# Side-chain substitutions in a minibinder against valyl-tRNA synthetase

Target sequence, from valyl-tRNA synthetase: MSYQAYLDAVEQKTGLTPRQLIARAAEQGLGPDSKAGAIVTWLKDEHGLGHGHAMAMAQVIRKGERISDKHVGSDGSHRDASDTLWLDGAATNPVWR

Starting minibinder, 74 residues: SLRLTRDEAIGVILRFLENDKPELAEEFERYVRRGDPEARAVVREFAEVFILLAEHSPRYRRVVEAVRRVFFEQ

Predicted complex (target, then binder):
């Protein structure tokens, strides 16, 4: 399963887009400087996500829409444009299929 | 290709978490120690998220494949 499919499932489970969840997290003081565990707990308790979906969404809240080597301490290059996540809802995603 | 034991794969995930998410590393260790079926399902969720984050890195390419083999190809 791709990371984007994981986020699309988060949207289905919560009724909110990843961008909306980022905004909701910010209202609670949760953002890039927050501990991952605090964000994961909030996502599980307030939005009913399981561990995996909460961890995947927490990464987006902390690190943004790009999956890159810098969040794993590597200097390797990106594979392709599919490493950039769509945060504005599955229905509006310009990627075909 | 690289082969890892389950303990070695757990160690890889743990170090990944300790680098940036130490409180999740503590949580992960608790589930590993429990070992019951519910806890093992959670351990697999941690492994899946590790794969999702690390598979785009050339540094982790071989390790990701080995971790996937341990948790999802048995």
């Amino acid at each position: 399963m791709s990371y984007q499919a994981y986020l699309d499932a988060v949207e289905q489970k919560t009724g909110l887009t990843p961008r909306q969840l980022i905004a909701r997290a910010a209202e609670q003081g949760l953002g890039p400087d927050s501990k991952a565990g605090a964000i994961v707990t909030w996502l599980k308790d307030e939005h009913g996500l399981g561990h995996g979906h909460a961890m995947a969404m927490a990464q987006v809240i902390r690190k943004g829409e790009r999956i890159s080597d810098k969040h794993v301490g590597s200097d390797g290059s990106h594979r392709d444009a599919s490493d950039t996540l769509w945060l504005d809802g599955a229905a509006t995603n310009p990627v075909w299929r | 290709s690289l082969r890892l034991t389950r303990d070695e794969a757990i160690g890889v995930i743990l170090r990944f978490l300790e680098n940036d998410k130490p409180e999740l590393a503590e949580e992960f260790e608790r589930y590993v120690r429990r070992g019951d079926p519910e806890a093992r399902a959670v351990v697999r969720e941690f492994a899946e998220v590790f794969i999702l984050l690390a598979e785009h890195s050339p540094r982790y390419r071989r390790v990701v494949e080995a971790v996937r083999r341990v948790f999802f190809e048995q």

The site is mostly helical. Its center is the target's H51, G52 and M55, with Y3, Y6 and the loop around I67 to one side and K35, A36 and G37 to the other. The target's R62 and K63 form a positively charged edge. The binder covers this surface with helices 2 and 3, while the end of helix 1 reaches the charged edge.

All structures and outcomes here are computed, and none has been measured in an experiment. Each variant is built on the best design so far and compared with it.

## 1. E to D at position 23

The binder's E23, in helix 2, rests against the target's K35. Shortening it to aspartate puts the variant far behind in the prediction, with no reliable binding pose. Since the charge is unchanged, reach or local geometry may be responsible; aspartate is also generally less favorable within a helix.

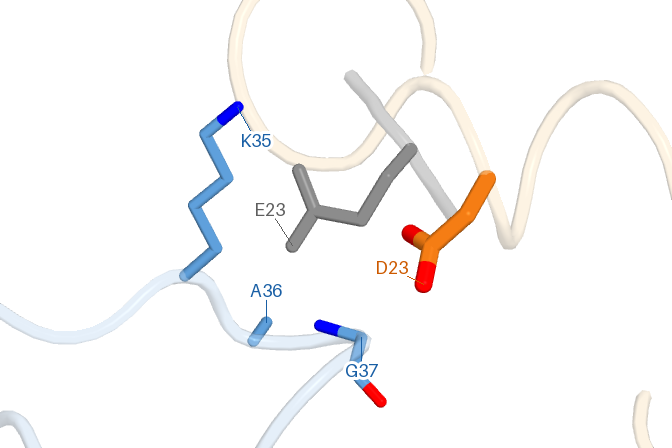
E to D at binder position 23, overlaid on the earlier pose, with the old side chain gray, the new one orange, and target K35, A36 and G37 blue. The close-ups each come from a single predicted structure, whose polar contacts are dashed; the discussion ignores those that don't recur across predictions.

## 2. L to Q at position 52 and R to L at position 59

The binder's L52, in helix 3, lies against target S2, Y3 and Y6, while its loop residue R59 has no consistent partner. Together these substitutions are expected to reduce affinity sharply. The variant cannot be placed with confidence. A polar amide is plausibly a poor replacement for leucine beside aromatic rings, though the loop substitution could contribute too.

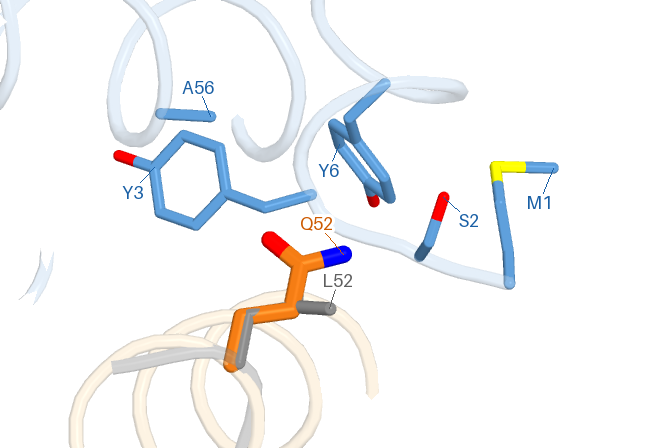
L to Q at binder position 52, overlaid on the earlier pose near target S2, Y3 and Y6.

## 3. E to Q at position 23

Here the binder's E23, next to target K35, keeps its length and loses its charge. The variant comes out far behind in the prediction. No dependable pose emerges, so weaker attraction to the lysine is only a possibility. Charge cannot be the whole explanation at this position, because aspartate also fares badly in the starting design.

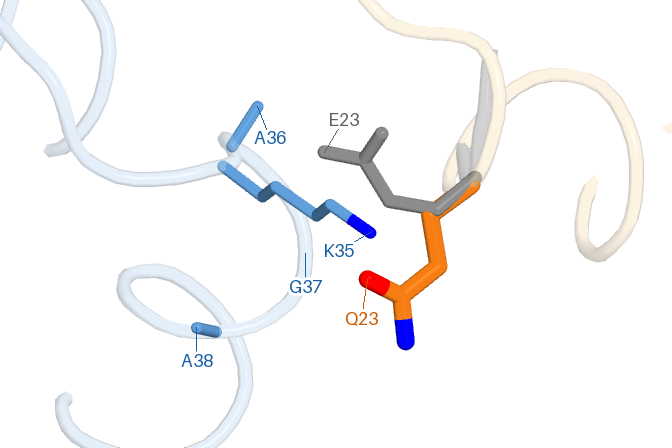
E to Q at binder position 23, overlaid on the earlier pose near target K35, A36 and G37.

## 4. N to E at position 19

The binder's N19, in helix 1, makes no lasting contact with the target. With glutamate there, the variant comes out ahead in the prediction and becomes the best design so far.

E19 has no regular partner either, although the binder's P58 now touches target D69. Extra negative charge near the target's basic edge might help at a distance, but direct contacts do not explain the gain.

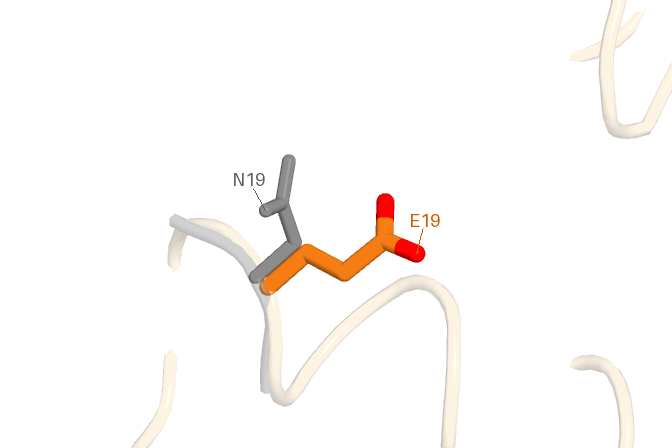
N to E at binder position 19, with no target residue close enough to draw.

## 5. D to G at position 20 and E to F at position 27

The binder's D20, in helix 1, forms salt bridges with target R62 and K63, and its backbone hydrogen-bonds to that arginine. Its E27, in helix 2, pairs with target K44 and hydrogen-bonds to target H51. Replacing both is expected to reduce affinity greatly, and the binding geometry becomes uncertain. Lost charge pairing is a likely cause, and glycine may also loosen the helix, but the two substitutions cannot be judged separately.

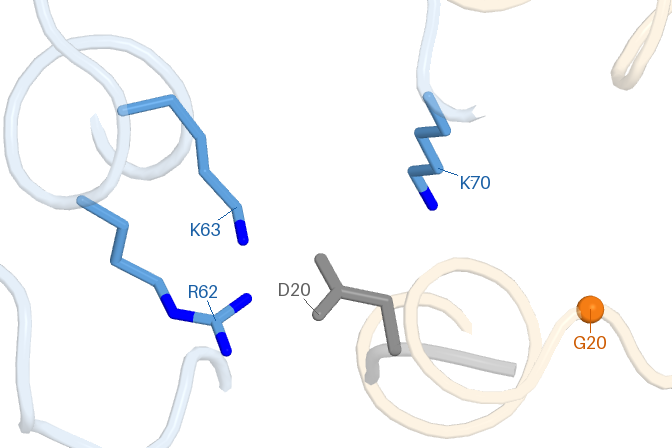
D to G at binder position 20, overlaid on the earlier pose near target R62, K63 and K70.

## 6. E to A at position 27 and P to K at position 58

The binder's E27 engages target K44 and H51, and its loop residue P58 leans on target D69. In the prediction this pair falls far behind, without a trustworthy pose. Alanine cannot make glutamate's polar interactions, and removing proline may relax the loop. Either could outweigh any attraction between the new lysine and nearby target aspartates.

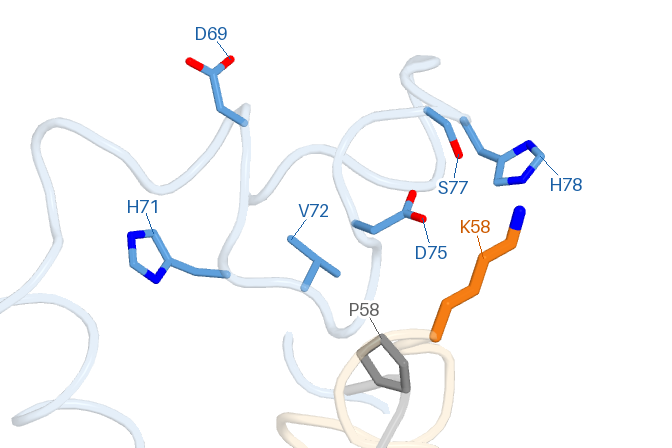
P to K at binder position 58, with target D69, H71 and D75.

## 7. L to V at position 52 and H to Y at position 56

Both sit in binder helix 3, where L52 touches target S2, Y3 and Y6 and H56 touches target I67. A large reduction in affinity is expected.

The valine still meets the target's Y3 and Y6 but no longer reaches S2, and the new tyrosine lies against target Y3 and I67. Farther off, binder F46 gains contact with target H51, while binder E23 loses its hydrogen bonds to the backbone of target A36 and G37, along with its packing against that glycine. This suggests that resizing the two side chains shifts how the whole binder sits.

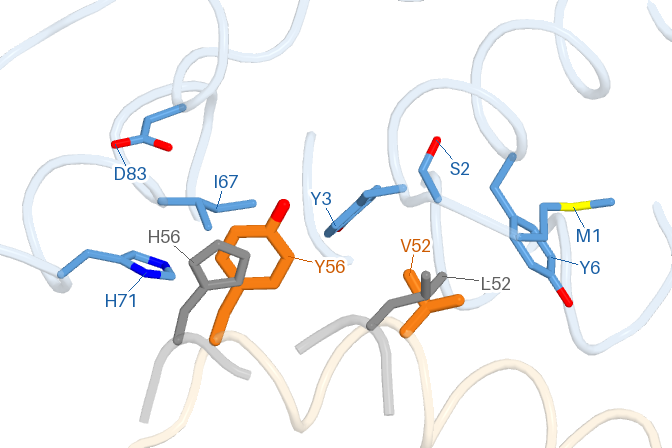
L to V at binder position 52 and H to Y at position 56, with target S2, Y3, Y6 and I67.

## 8. F to H at position 46 and E to Q at position 48

In binder helix 3, F46 presses against target M55, and E48 both touches and hydrogen-bonds to target Y6. The variant lands far behind in the prediction, and its placement is unreliable. Histidine is smaller and more polar than phenylalanine, so it may suit methionine less well. Glutamine could also be a weaker acceptor for the tyrosine hydroxyl.

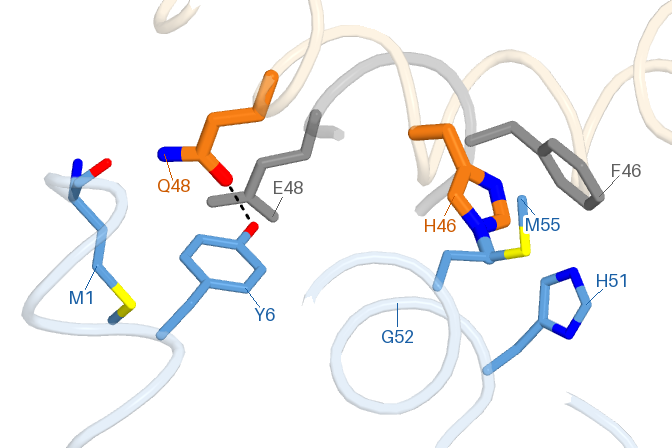
F to H at binder position 46 and E to Q at position 48, with target Y6, H51 and M55.

## 9. H to N at position 56

The binder's H56, beside target I67, now changes alone. The prediction puts the variant about level with the best design so far, so histidine stays. The asparagine touches target S68 instead, and binder P58 loses contact with target D69. This edge of the interface apparently tolerates some rearrangement.

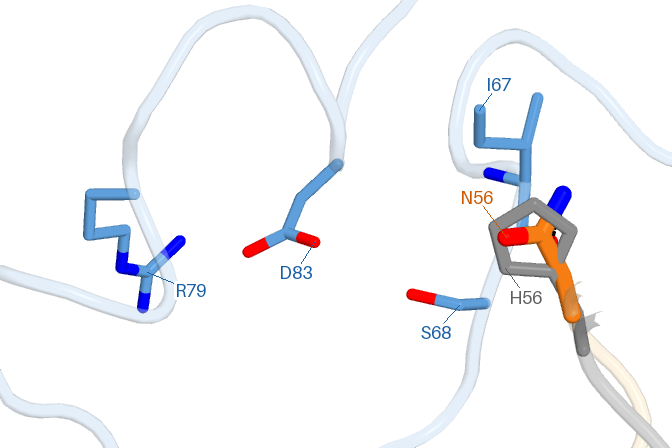
H to N at binder position 56, with target I67, S68 and D83.

## 10. E to D at position 23 and Y to L at position 31

In the best design so far, binder E23 lies along target K35, A36 and G37, hydrogen-bonding to the backbone of the latter two. Binder Y31, also in helix 2, touches and hydrogen-bonds to target H51. The combination is expected to enhance affinity, and both substitutions are carried forward.

The aspartate keeps only the hydrogen bond to target G37, and the leucine has no persistent target contact. Binder F46 gains contact with target H51, while binder L24 loses target V40 and binder E27 loses its salt bridge to target K44.

The same aspartate fares badly in variant 1, so its effect seems to depend on context, which now includes binder E19 and L31. Removing the tyrosine may let the binder settle differently around target H51, but that substitution is never tested alone.

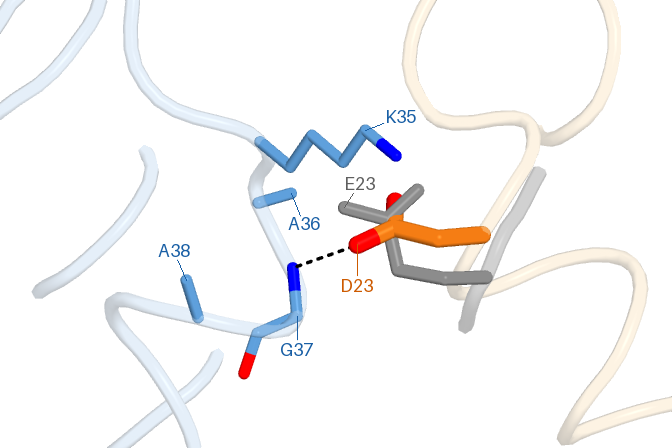
E to D at binder position 23, with target K35, A36 and G37.

## 11. D to E at position 20 and F to V at position 46

Binder D20 pairs with target R62 and K63, and binder F46 now spans target H51 and M55. This variant comes out far behind in the prediction, with no convincing bound arrangement. Glutamate keeps the charge but may misplace it, while valine has less reach than phenylalanine and favors helices less. Either could account for the drop.

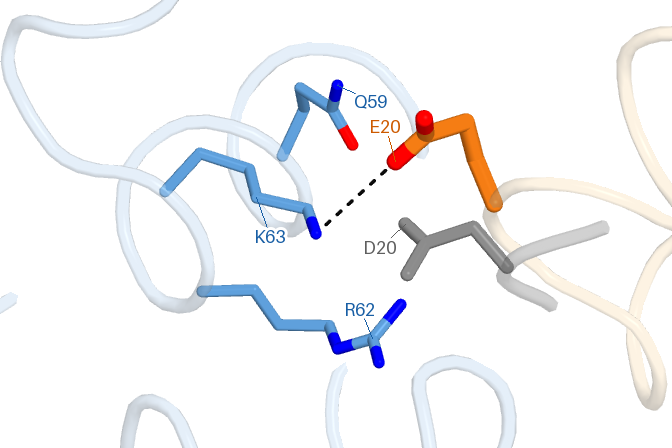
D to E at binder position 20, with target Q59, R62 and K63.

## 12. F to K at position 46

Only the binder's F46 changes, the ring that lies against target H51 and M55. Lysine is expected to reduce affinity severely, and no well-defined pose results. The likely reason is that a flexible, charged side chain cannot replace a broad nonpolar surface in the middle of the interface. That also fits the variants carrying histidine or valine here.

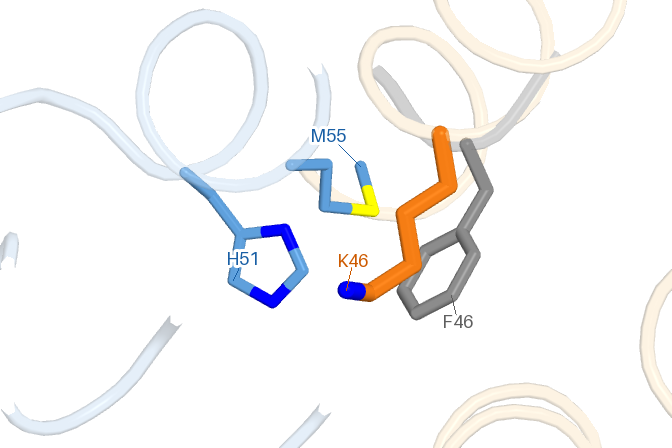
F to K at binder position 46, overlaid on the earlier pose near target H51 and M55.

## 13. E to Q at position 45 and V to Y at position 63

Binder E45, in helix 3, touches target G52 and hydrogen-bonds to its backbone. Binder V63, in helix 4, has no regular target contact. The pair comes out ahead in the prediction and joins the best design so far.

The glutamine preserves the hydrogen bond, and the tyrosine picks up no stable partner. A neutral amide may cost less to bury than a carboxylate, or the tyrosine may help the binder's own fold. The contacts do not settle which matters.

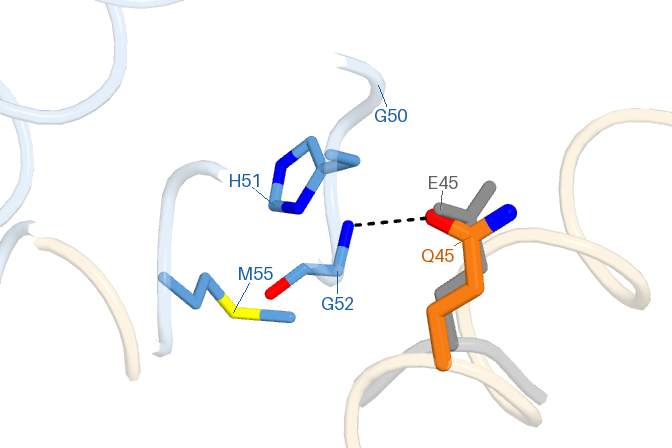
E to Q at binder position 45, with target H51, G52 and M55.

## 14. D to N at position 20 and Q to M at position 45

The binder's D20 makes salt bridges to target R62 and K63, and its Q45 hydrogen-bonds to the backbone of target G52. The prediction leaves this variant far behind, its position on the target unresolved. Asparagine lacks the charge for salt bridges and methionine lacks the amide, so either loss could be responsible.

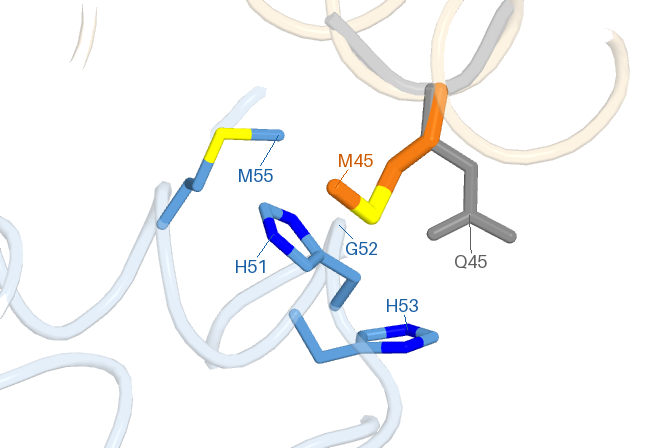
Q to M at binder position 45, overlaid on the earlier pose near target H51, G52 and H53.

## 15. Q to M at position 45

This time binder D20 stays and only Q45, the partner of target G52, changes. Methionine alone is expected to reduce affinity greatly, again without a credible pose. It is similar to glutamine in size, which points to the hydrogen bond that both glutamate and glutamine can make. It also means variant 14 says little about asparagine at position 20.

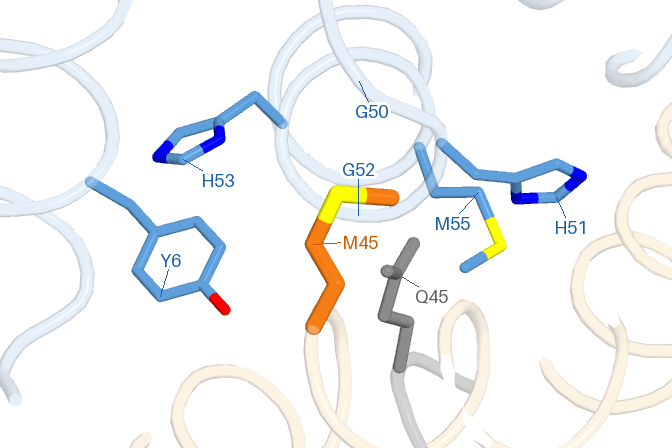
Q to M at binder position 45, overlaid on the earlier pose near target Y6, H51, G52 and M55.

## 16. P to I at position 58

The binder's P58 sits in a loop against target D69. Isoleucine is expected to leave affinity about the same, and proline is retained. The new residue touches target K70 and hydrogen-bonds to target D69 through its own backbone. These contacts may simply offset the loss of proline's packing and rigidity.

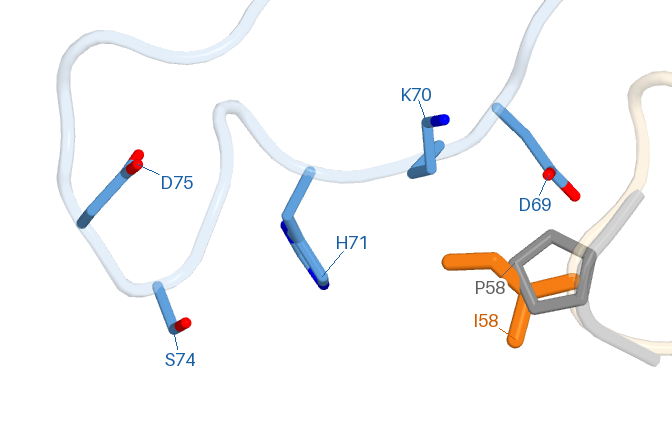
P to I at binder position 58, with target D69, K70 and H71.

## 17. D to S at position 20 and E to V at position 48

Binder D20 pairs with target R62 and K63, while binder E48 lies against target Y6 and hydrogen-bonds to it. The variant ends up far behind in the prediction, with no dependable placement. Serine cannot form salt bridges and valine's side chain cannot hydrogen-bond, so both may contribute.

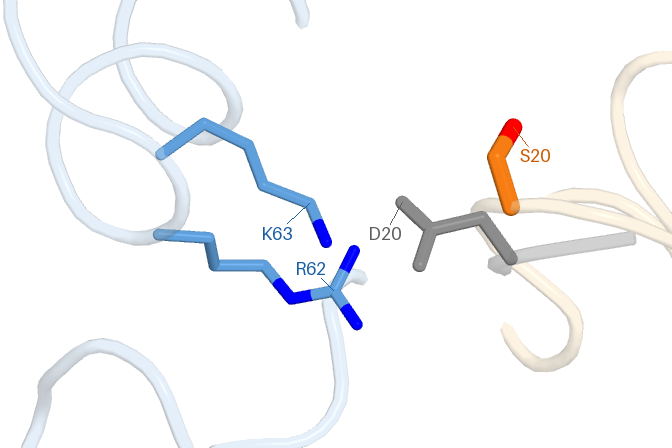
D to S at binder position 20, overlaid on the earlier pose near target R62 and K63.

## The best design overall

The best design is variant 13: SLRLTRDEAIGVILRFLEEDKPDLAEEFERLVRRGDPEARAVVRQFAEVFILLAEHSPRYRRYVEAVRRVFFEQ

It carries N to E at position 19, E to D at position 23, Y to L at position 31, E to Q at position 45 and V to Y at position 63. It comes out far ahead of the starting design in the prediction, and its interface is modelled with confidence.

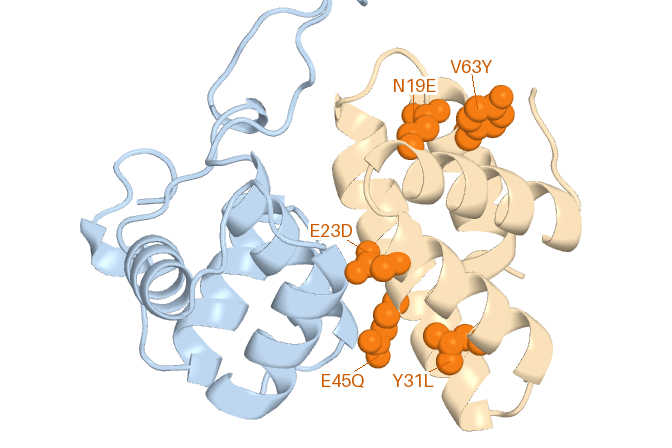
The whole final complex, with the target pale blue, the binder pale orange and side chains that differ from the start as orange spheres.

## What this target wants from a binder

The predictions favor a nonpolar face on binder helix 3, with a large hydrophobic side chain like F46 against target H51 and M55. Beside it, binder position 45 needs a polar group that can hydrogen-bond to the backbone of target G52, glutamine in the best design. Single substitutions support both preferences. Leucine at binder position 52 appears to suit target Y3 and Y6, on paired evidence only. The binder's L24, V42, V49 and L53 complete the modelled packing but are never varied.

Around this core, the predictions favor keeping the binder's acidic residues: D20 for target R62 and K63, E27 for target H51, and E48 for target Y6. Every variant altering them falls far behind, though always with a second substitution. Binder position 23 does best with an acid near target G37, its preferred length depending on context. Binder positions 56 and 58 are more forgiving, accepting asparagine and isoleucine respectively.

The changes to avoid, by these predictions, are making the hydrophobic face smaller, polar or charged, putting a nonpolar side chain at position 45, and stripping the surrounding acids.